# Mutations in a nanobody against a DUF4871 domain-containing protein

The target was a DUF4871 domain-containing protein from Bacillaceae.

Target sequence: MQNIDWEVSETFNSGSYVMRGLPEKIGLIDAPFKKSIVKKYMWHFWGDIPDGELTVLAIREGSNEIVPALIVPSPEEERFVWTYDSPGGPNNGADASLPSNMQLDKKGKWALLVYLGEKYFDNIVVEVN

Starting nanobody, numbered sequentially along the chain: QVQLQESGGGTVQPGGSLKLSCSAAPEITKSIKAMGWFRQAPGQEREFVAGILLSFGITYYADSVKGRFTISRDNAMNAVYLQMNSVKAEDTAVYYCAATPIGGSLRKAEEVSYWGQGTQVTVSS

Predicted structure:
Amino acid sequence: MQNIDWEVSETFNSGSYVMRGLPEKIGLIDAPFKKSIVKKYMWHFWGDIPDGELTVLAIREGSNEIVPALIVPSPEEERFVWTYDSPGGPNNGADASLPSNMQLDKKGKWALLVYLGEKYFDNIVVEVN
Amino acid sequence: QVQLQESGGGTVQPGGSLKLSCSAAPEITKSIKAMGWFRQAPGQEREFVAGILLSFGITYYADSVKGRFTISRDNAMNAVYLQMNSVKAEDTAVYYCAATPIGGSLRKAEEVSYWGQGTQVTVSS
Repeated sequence: MQNIDWEVSETFNSGSYVMRGLPEKIGLIDAPFKKSIVKKYMWHFWGDIPDGELTVLAIREGSNEIVPALIVPSPEEERFVWTYDSPGGPNNGADASLPSNMQLDKKGKWALLVYLGEKYFDNIVVEVN
Repeated sequence: QVQLQESGGGTVQPGGSLKLSCSAAPEITKSIKAMGWFRQAPGQEREFVAGILLSFGITYYADSVKGRFTISRDNAMNAVYLQMNSVKAEDTAVYYCAATPIGGSLRKAEEVSYWGQGTQVTVSS
């Protein structure tokens, strides 16, 4: 298990956007996370970016449970998945980017543990209200 | 050809323990990303029990079994096990091994690409 610093990740500027994450490494365009609401979030990656699929493991502060956070639309209902396709090319000042829908079902601080090609890349801590 | 093979079902007393096993055929073991267990009681839909994200070793559970059941995998990731502890009458069901080669969470029956034949677990005194 990765050691998580439970401080909400900093904001920084890239391109015309404010992002939340770690400058020069990983970021989401900053947008609120609301309990149990599916929203689209734009991932951004910098530096030596492993090839492969995006996997997101989500864990809430104080919980032992790791859950999926990524959402894929379906005709009946949206469903959780662990893994999306590989990131695309440069965007918004980042070396790679990828949109994803996400949902987190409880209030509090959450760590989003990010893997690219099954290799740990970094994490972002967000507050869900 | 059987792609998933369960074993270990049987009768167990309330509060007892039982261990289920599932083996994946060699031709699918490199392509599957998650394995797990669903169960079906008479007159009900198949419901998710437990899953494991094979490459990461991450386990996840239905609320009804959290703290009582443990899913695990072997080192070659071609078998998974369900350790059922503190079993209750409501755990009586046919247990199905399930696997998917797609990056789905394996939380809904529609995400399953491979099913086992099922093994009966009966909780009775």

All structures and binding outcomes here were computed, and none was measured.

## Candidate 1: Ala34 to Ile

Computationally, the binder carrying Ala34 to Ile bound more favorably than the starting design. The alanine, in CDR1, had no steady contact with the target, and the isoleucine only grazed the target's Trp82. So light a touch hardly explained the gain, and the larger, β-branched side chain may instead have steadied the binder's own structure. This candidate became the incumbent.

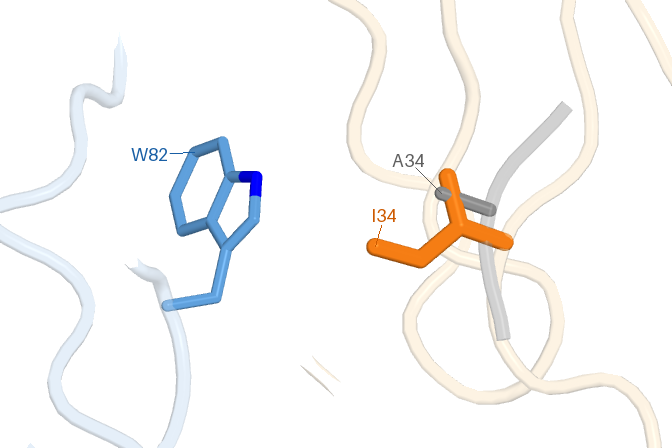
Ala34 to Ile beside the target's Trp82, with the old side chain in gray, the new one in orange and target residues in blue. Each close-up shows one of several predicted models, with close polar atoms joined by dashes; the text goes by what most predictions agree on, which may be fewer bonds.

## Candidate 2: Glu110 to Arg

Where Glu110 was changed to Arg, predicted affinity was preserved. In CDR3, the glutamate had sat near the target's Glu77, while the arginine sat near the target's Arg79. Reversing the charge apparently traded one repulsion for another. The incumbent stayed.

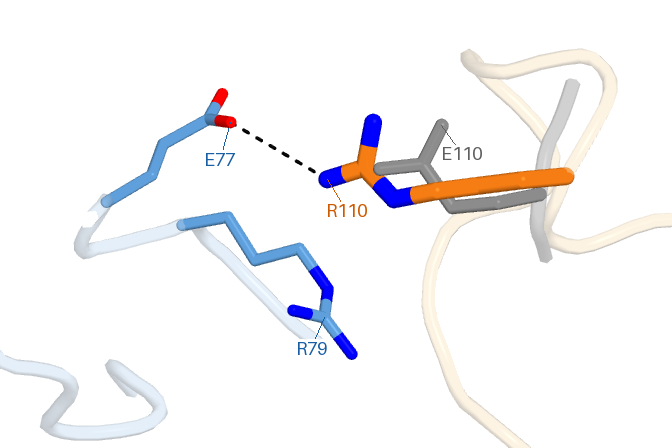
Glu110 to Arg, shown with the target's Glu77 and Arg79.

## Candidate 3: Lys33 to His

The modelled effect of Lys33 to His was weaker binding than the incumbent's. The CDR1 lysine had formed a salt bridge with Glu53 in a target loop, whereas the histidine merely brushed the target's Glu118. Histidine is shorter and mostly uncharged at neutral pH, which probably made it a poor partner for these acidic residues. Lys33 was retained.

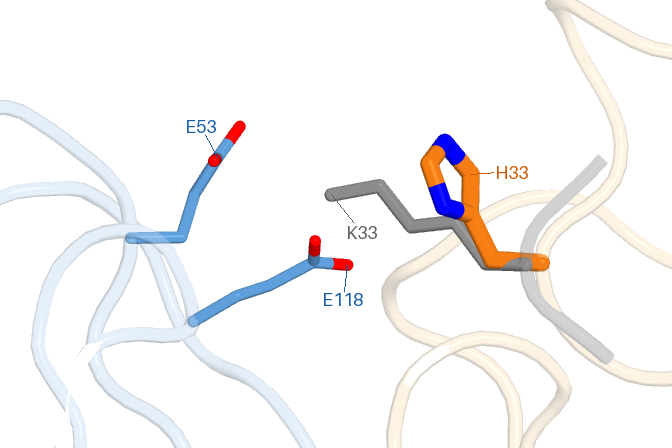
Lys33 to His, shown with the target's Glu53 and Glu118.

## Candidate 4: Ile34 to Val

With Ile34 to Val, the binder was predicted to grip the target about as well as the incumbent. Valine made the same faint contact with the target's Trp82. Elsewhere, the binder's Ser105 gained packing and a backbone hydrogen bond with the target's Phe80, and the binder's Lys108 settled against the target's Glu77, without a net benefit. Either β-branched residue seemed adequate here, and Ile34 stayed.

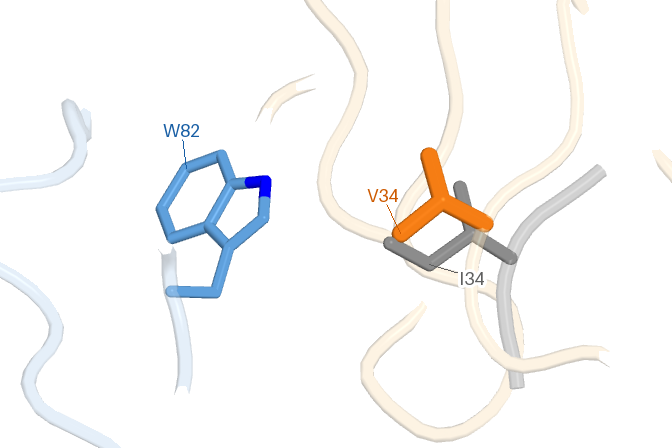
Ile34 to Val beside the target's Trp82.

## Candidate 5: Lys108 to Tyr

In the calculations, the binder carrying Lys108 to Tyr compared favorably with the incumbent. This CDR3 position gave up a salt bridge with the target's Glu77 and instead lay against the target's Arg79. The binder's Glu110 also ceased to sit near the like charge of that target glutamate.

An aromatic ring is a good partner for arginine's flat, charged end, and removing the lysine took a positive charge out of the neighborhood. The new packing, the eased repulsion or both could have outweighed the lost salt bridge. Tyr108 joined Ile34 in the incumbent.

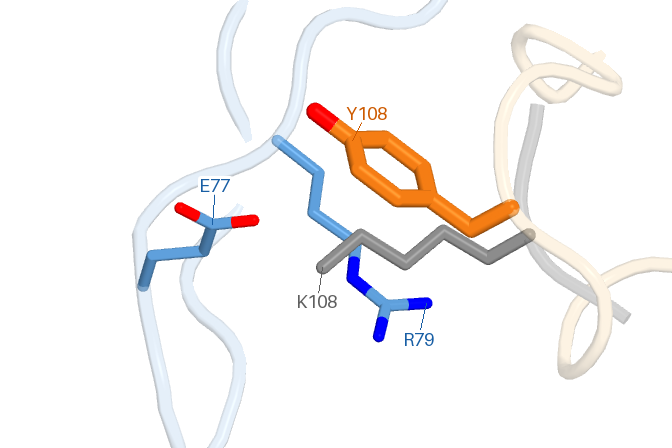
Lys108 to Tyr, shown with the target's Glu77 and Arg79.

## Candidate 6: Ile34 to Pro

When Ile34 became Pro, predicted affinity fell sharply. The marginal contact with the target's Trp82 disappeared, and the binder's Arg107 came to rest on the target's Pro68. These small shifts did not account for so large a loss. Proline lacks a backbone amide hydrogen and restricts the chain's geometry, so it may have distorted the end of CDR1. That would fit a structural role for position 34. The mutation was dropped.

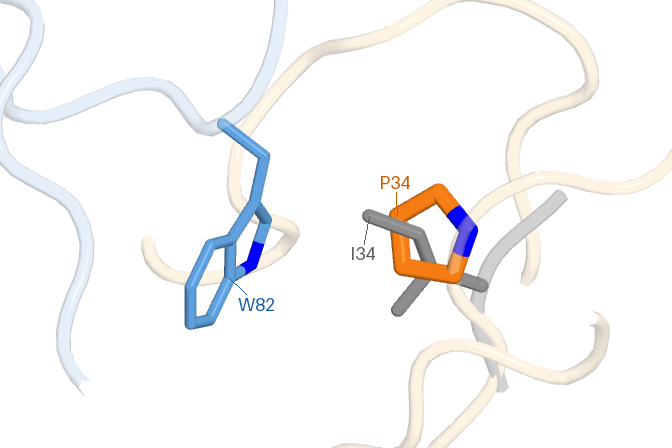
Ile34 to Pro beside the target's Trp82.

## Candidate 7: Lys33 to Arg

Lys33 to Arg left modelled binding comparable to the incumbent's. The lysine, which in this comparison formed a salt bridge with the target's Glu118, gave way to an arginine paired with the target's Glu53. The binder's Glu111 also gained a salt bridge with the target's Arg79. Taken with the histidine result, this suggested that position 33 needed a long, positive side chain, with either glutamate serving as its partner. The incumbent kept its lysine.

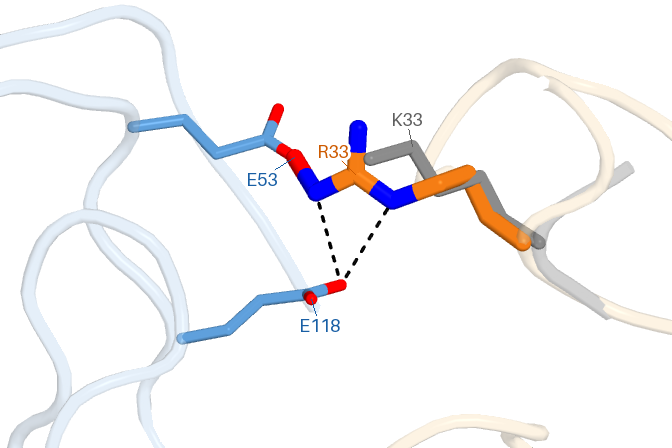
Lys33 to Arg, shown with the target's Glu53 and Glu118.

## Candidate 8: Phe56 to Ile

With Phe56 to Ile, the binder's predicted grip was worse than the incumbent's. The CDR2 phenylalanine had rested on the target's Thr55, Tyr115 and Glu118. Isoleucine kept Tyr115 and Glu118 but exchanged Thr55 for Leu57. The binder also lost hydrogen bonds from its Ser55 to the target's Glu118 and between the backbones of its Gly103 and the target's Thr83. Hydrophobicity alone seemed insufficient, and the flat ring probably helped seat the surrounding interface. Phe56 was kept.

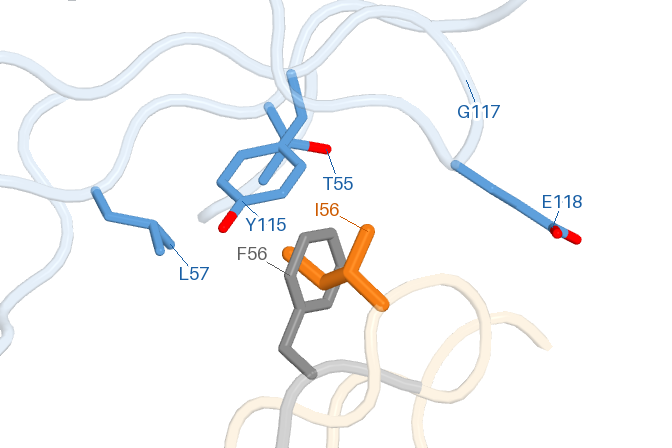
Phe56 to Ile among the target's Thr55, Leu57, Tyr115, Gly117 and Glu118.

## Candidate 9: Glu110 to Ser

Computationally, the binder carrying Glu110 to Ser bound comparably to the incumbent. With Tyr108 in place, the binder's glutamate had formed a salt bridge with the target's Arg79, and serine replaced this with a hydrogen bond to the same residue. Since arginine had also been tolerated earlier, the charge at position 110 appeared to matter little. The incumbent was unchanged.

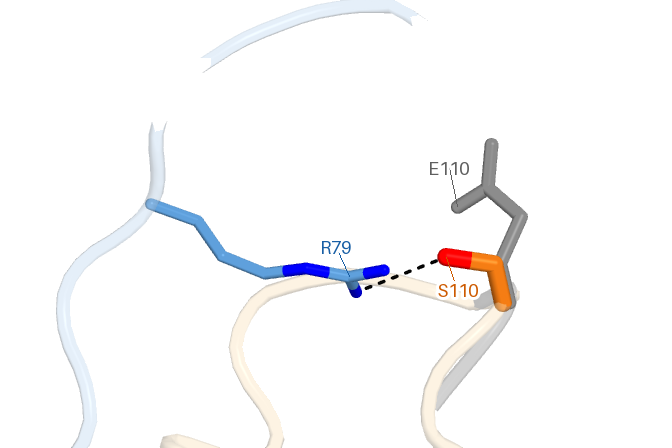
Glu110 to Ser beside the target's Arg79.

## Candidate 10: Phe56 to Glu

Where Phe56 was replaced by Glu, predicted affinity dropped far below the incumbent's. The binder could no longer be placed reliably on the target, so no new contacts could be assigned. The mutation removed the ring that had covered the target's Thr55, Tyr115 and Glu118. Putting a carboxylate there would plausibly add both a cost for shedding water and repulsion from that target glutamate. It was not carried forward.

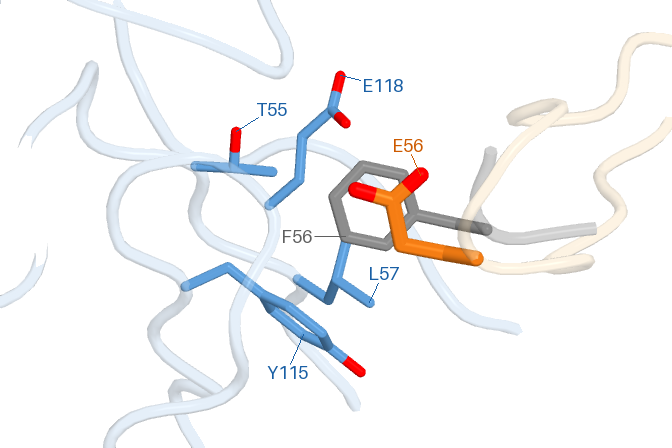
Phe56 to Glu, shown with the target's Thr55, Leu57, Tyr115 and Glu118.

## Candidate 11: Ile58 to Val

The computed effect of Ile58 to Val was improved binding relative to the incumbent. In CDR2, isoleucine had packed against the target's Leu57 and Ile66. Valine kept Ile66 and met the target's Trp82 in place of Leu57. Being shorter by a carbon may have let it fit more closely against the tryptophan while keeping the contact nonpolar. The new incumbent carried Ile34, Val58 and Tyr108.

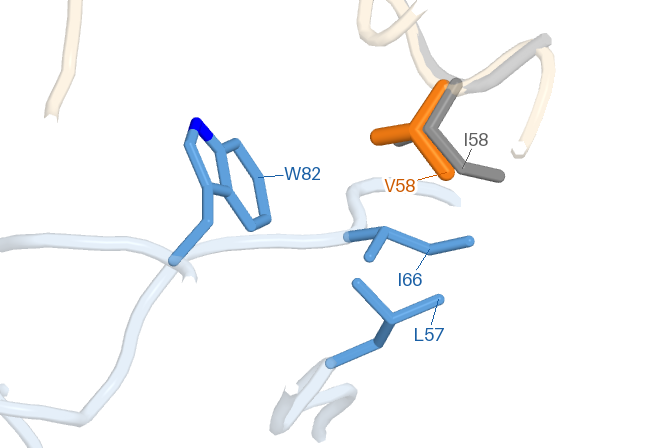
Ile58 to Val among the target's Leu57, Ile66 and Trp82.

## Candidate 12: Phe56 to Ile

With Phe56 to Ile, now made alongside Val58, the binder was predicted to hold the target far less well than the incumbent. Isoleucine still touched the target's Tyr115 and Glu118 but lost Thr55. Once again, the hydrogen bonds from the binder's Ser55 to the target's Glu118 and from the binder's Gly103 to the target's Thr83 disappeared.

The binder's Val58 also shifted from the target's Trp82 to Leu57, and the binder's Asp63 approached the like charge of the target's Glu65. A new backbone hydrogen bond between the binder's Ser105 and the target's Trp82 did not compensate. The valine's favorable fit may therefore have depended on the neighboring ring. Phe56 remained.

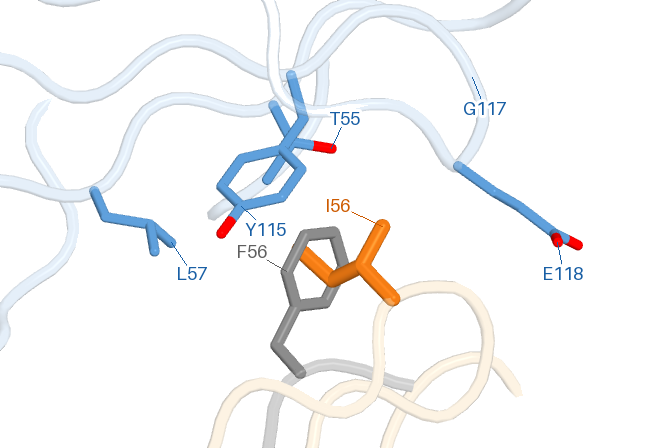
Phe56 to Ile in the Val58 binder, shown with the target's Thr55, Leu57, Tyr115, Gly117 and Glu118.

## Candidate 13: Ser55 to Arg

In the models, the binder carrying Ser55 to Arg bound about as well as the incumbent. The CDR2 serine had hydrogen-bonded to the target's Glu118, while arginine lay against that residue and formed a salt bridge with it. The cost of ordering and desolvating a long side chain may have cancelled the added attraction. Ser55 stayed.

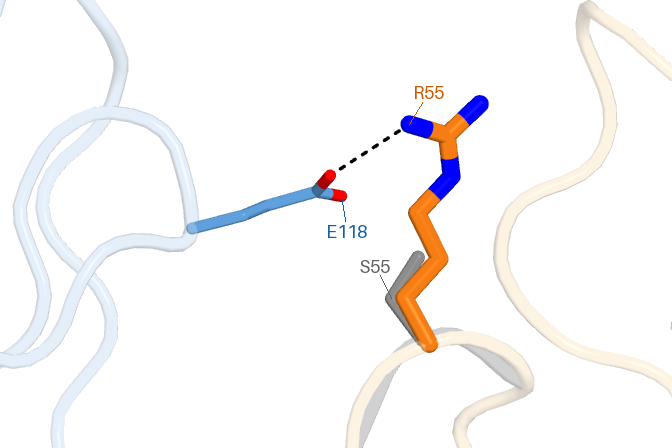
Ser55 to Arg beside the target's Glu118.

## Candidate 14: Ser105 to Asp

When Ser105 was changed to Asp, predicted affinity slipped. The CDR3 serine had lightly touched the target's Phe80 and Trp82. Aspartate skimmed those residues as well as the target's Pro68 and Val81, a nonpolar setting that offered its charge no partner. The salt bridge between the binder's Lys33 and the target's Glu53 was also lost. Either change could have contributed, and the incumbent stood.

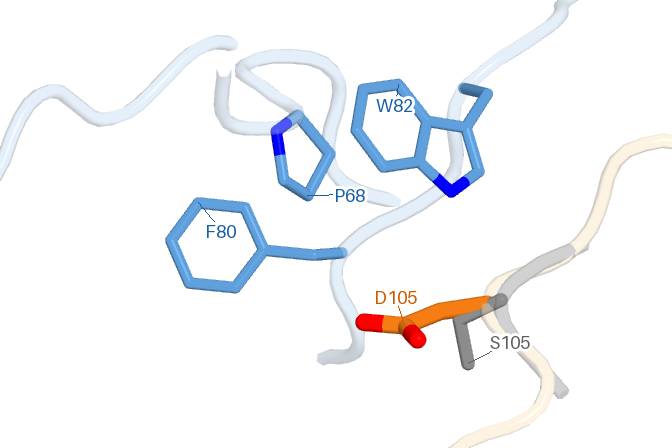
Ser105 to Asp, shown with the target's Pro68, Phe80 and Trp82.

## Candidate 15: Tyr108 to Gly

Tyr108 to Gly reduced modelled binding relative to the incumbent. Here the tyrosine had both packed against the target's Arg79 and hydrogen-bonded to the target's Glu77, whereas glycine made no lasting contact. This supported the view that tyrosine contributed directly, beyond simply removing the original lysine's charge, although glycine may also have loosened CDR3. Tyr108 was retained.

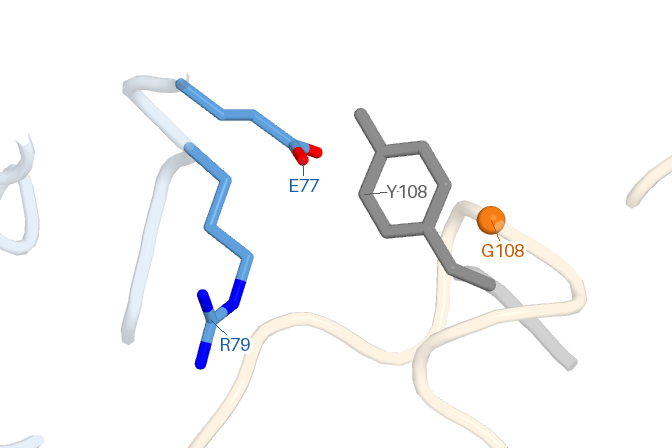
Tyr108 to Gly, shown with the target's Glu77 and Arg79.

## The final design

The best design was candidate 11, which combined Ala34 to Ile, Ile58 to Val and Lys108 to Tyr. It was predicted to bind far better than the starting nanobody, and its interface was modelled with confidence.

Final sequence: QVQLQESGGGTVQPGGSLKLSCSAAPEITKSIKIMGWFRQAPGQEREFVAGILLSFGVTYYADSVKGRFTISRDNAMNAVYLQMNSVKAEDTAVYYCAATPIGGSLRYAEEVSYWGQGTQVTVSS

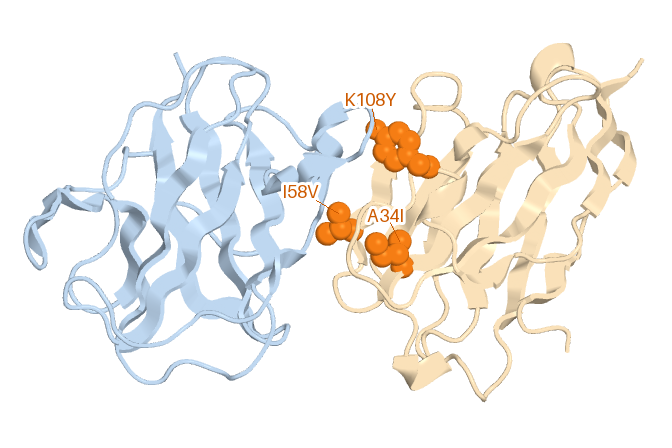
The whole final complex, with the target in pale blue, the binder in pale orange and the side chains that differ from the start as orange spheres.

## What the predictions favored against this target

The predictions favored nonpolar packing around the target's Trp82, supplied by the binder's Leu53, Val58 and Tyr60, with valine preferred to isoleucine at position 58. The binder's Gly103 and Gly104 formed backbone hydrogen bonds with that tryptophan, and Gly103 also bonded to the target's Thr83. Its Lys66 paired with the target's Glu65. Of these binder positions, only 58 was varied.

Among the residues tried, the models favored phenylalanine at binder position 56, over the target's Thr55, Tyr115 and Glu118, and tyrosine at 108, against the target's Glu77 and Arg79. Binder position 33 did best with lysine or arginine facing the target's Glu53 and Glu118, and position 34 with isoleucine or valine, probably for structural support. Positions 55 and 110 tolerated other polar residues, and a salt bridge at either brought no clear predicted advantage.

On the binder, the predictions argued against histidine at 33, proline at 34, isoleucine or glutamate at 56, aspartate at 105 and glycine at 108.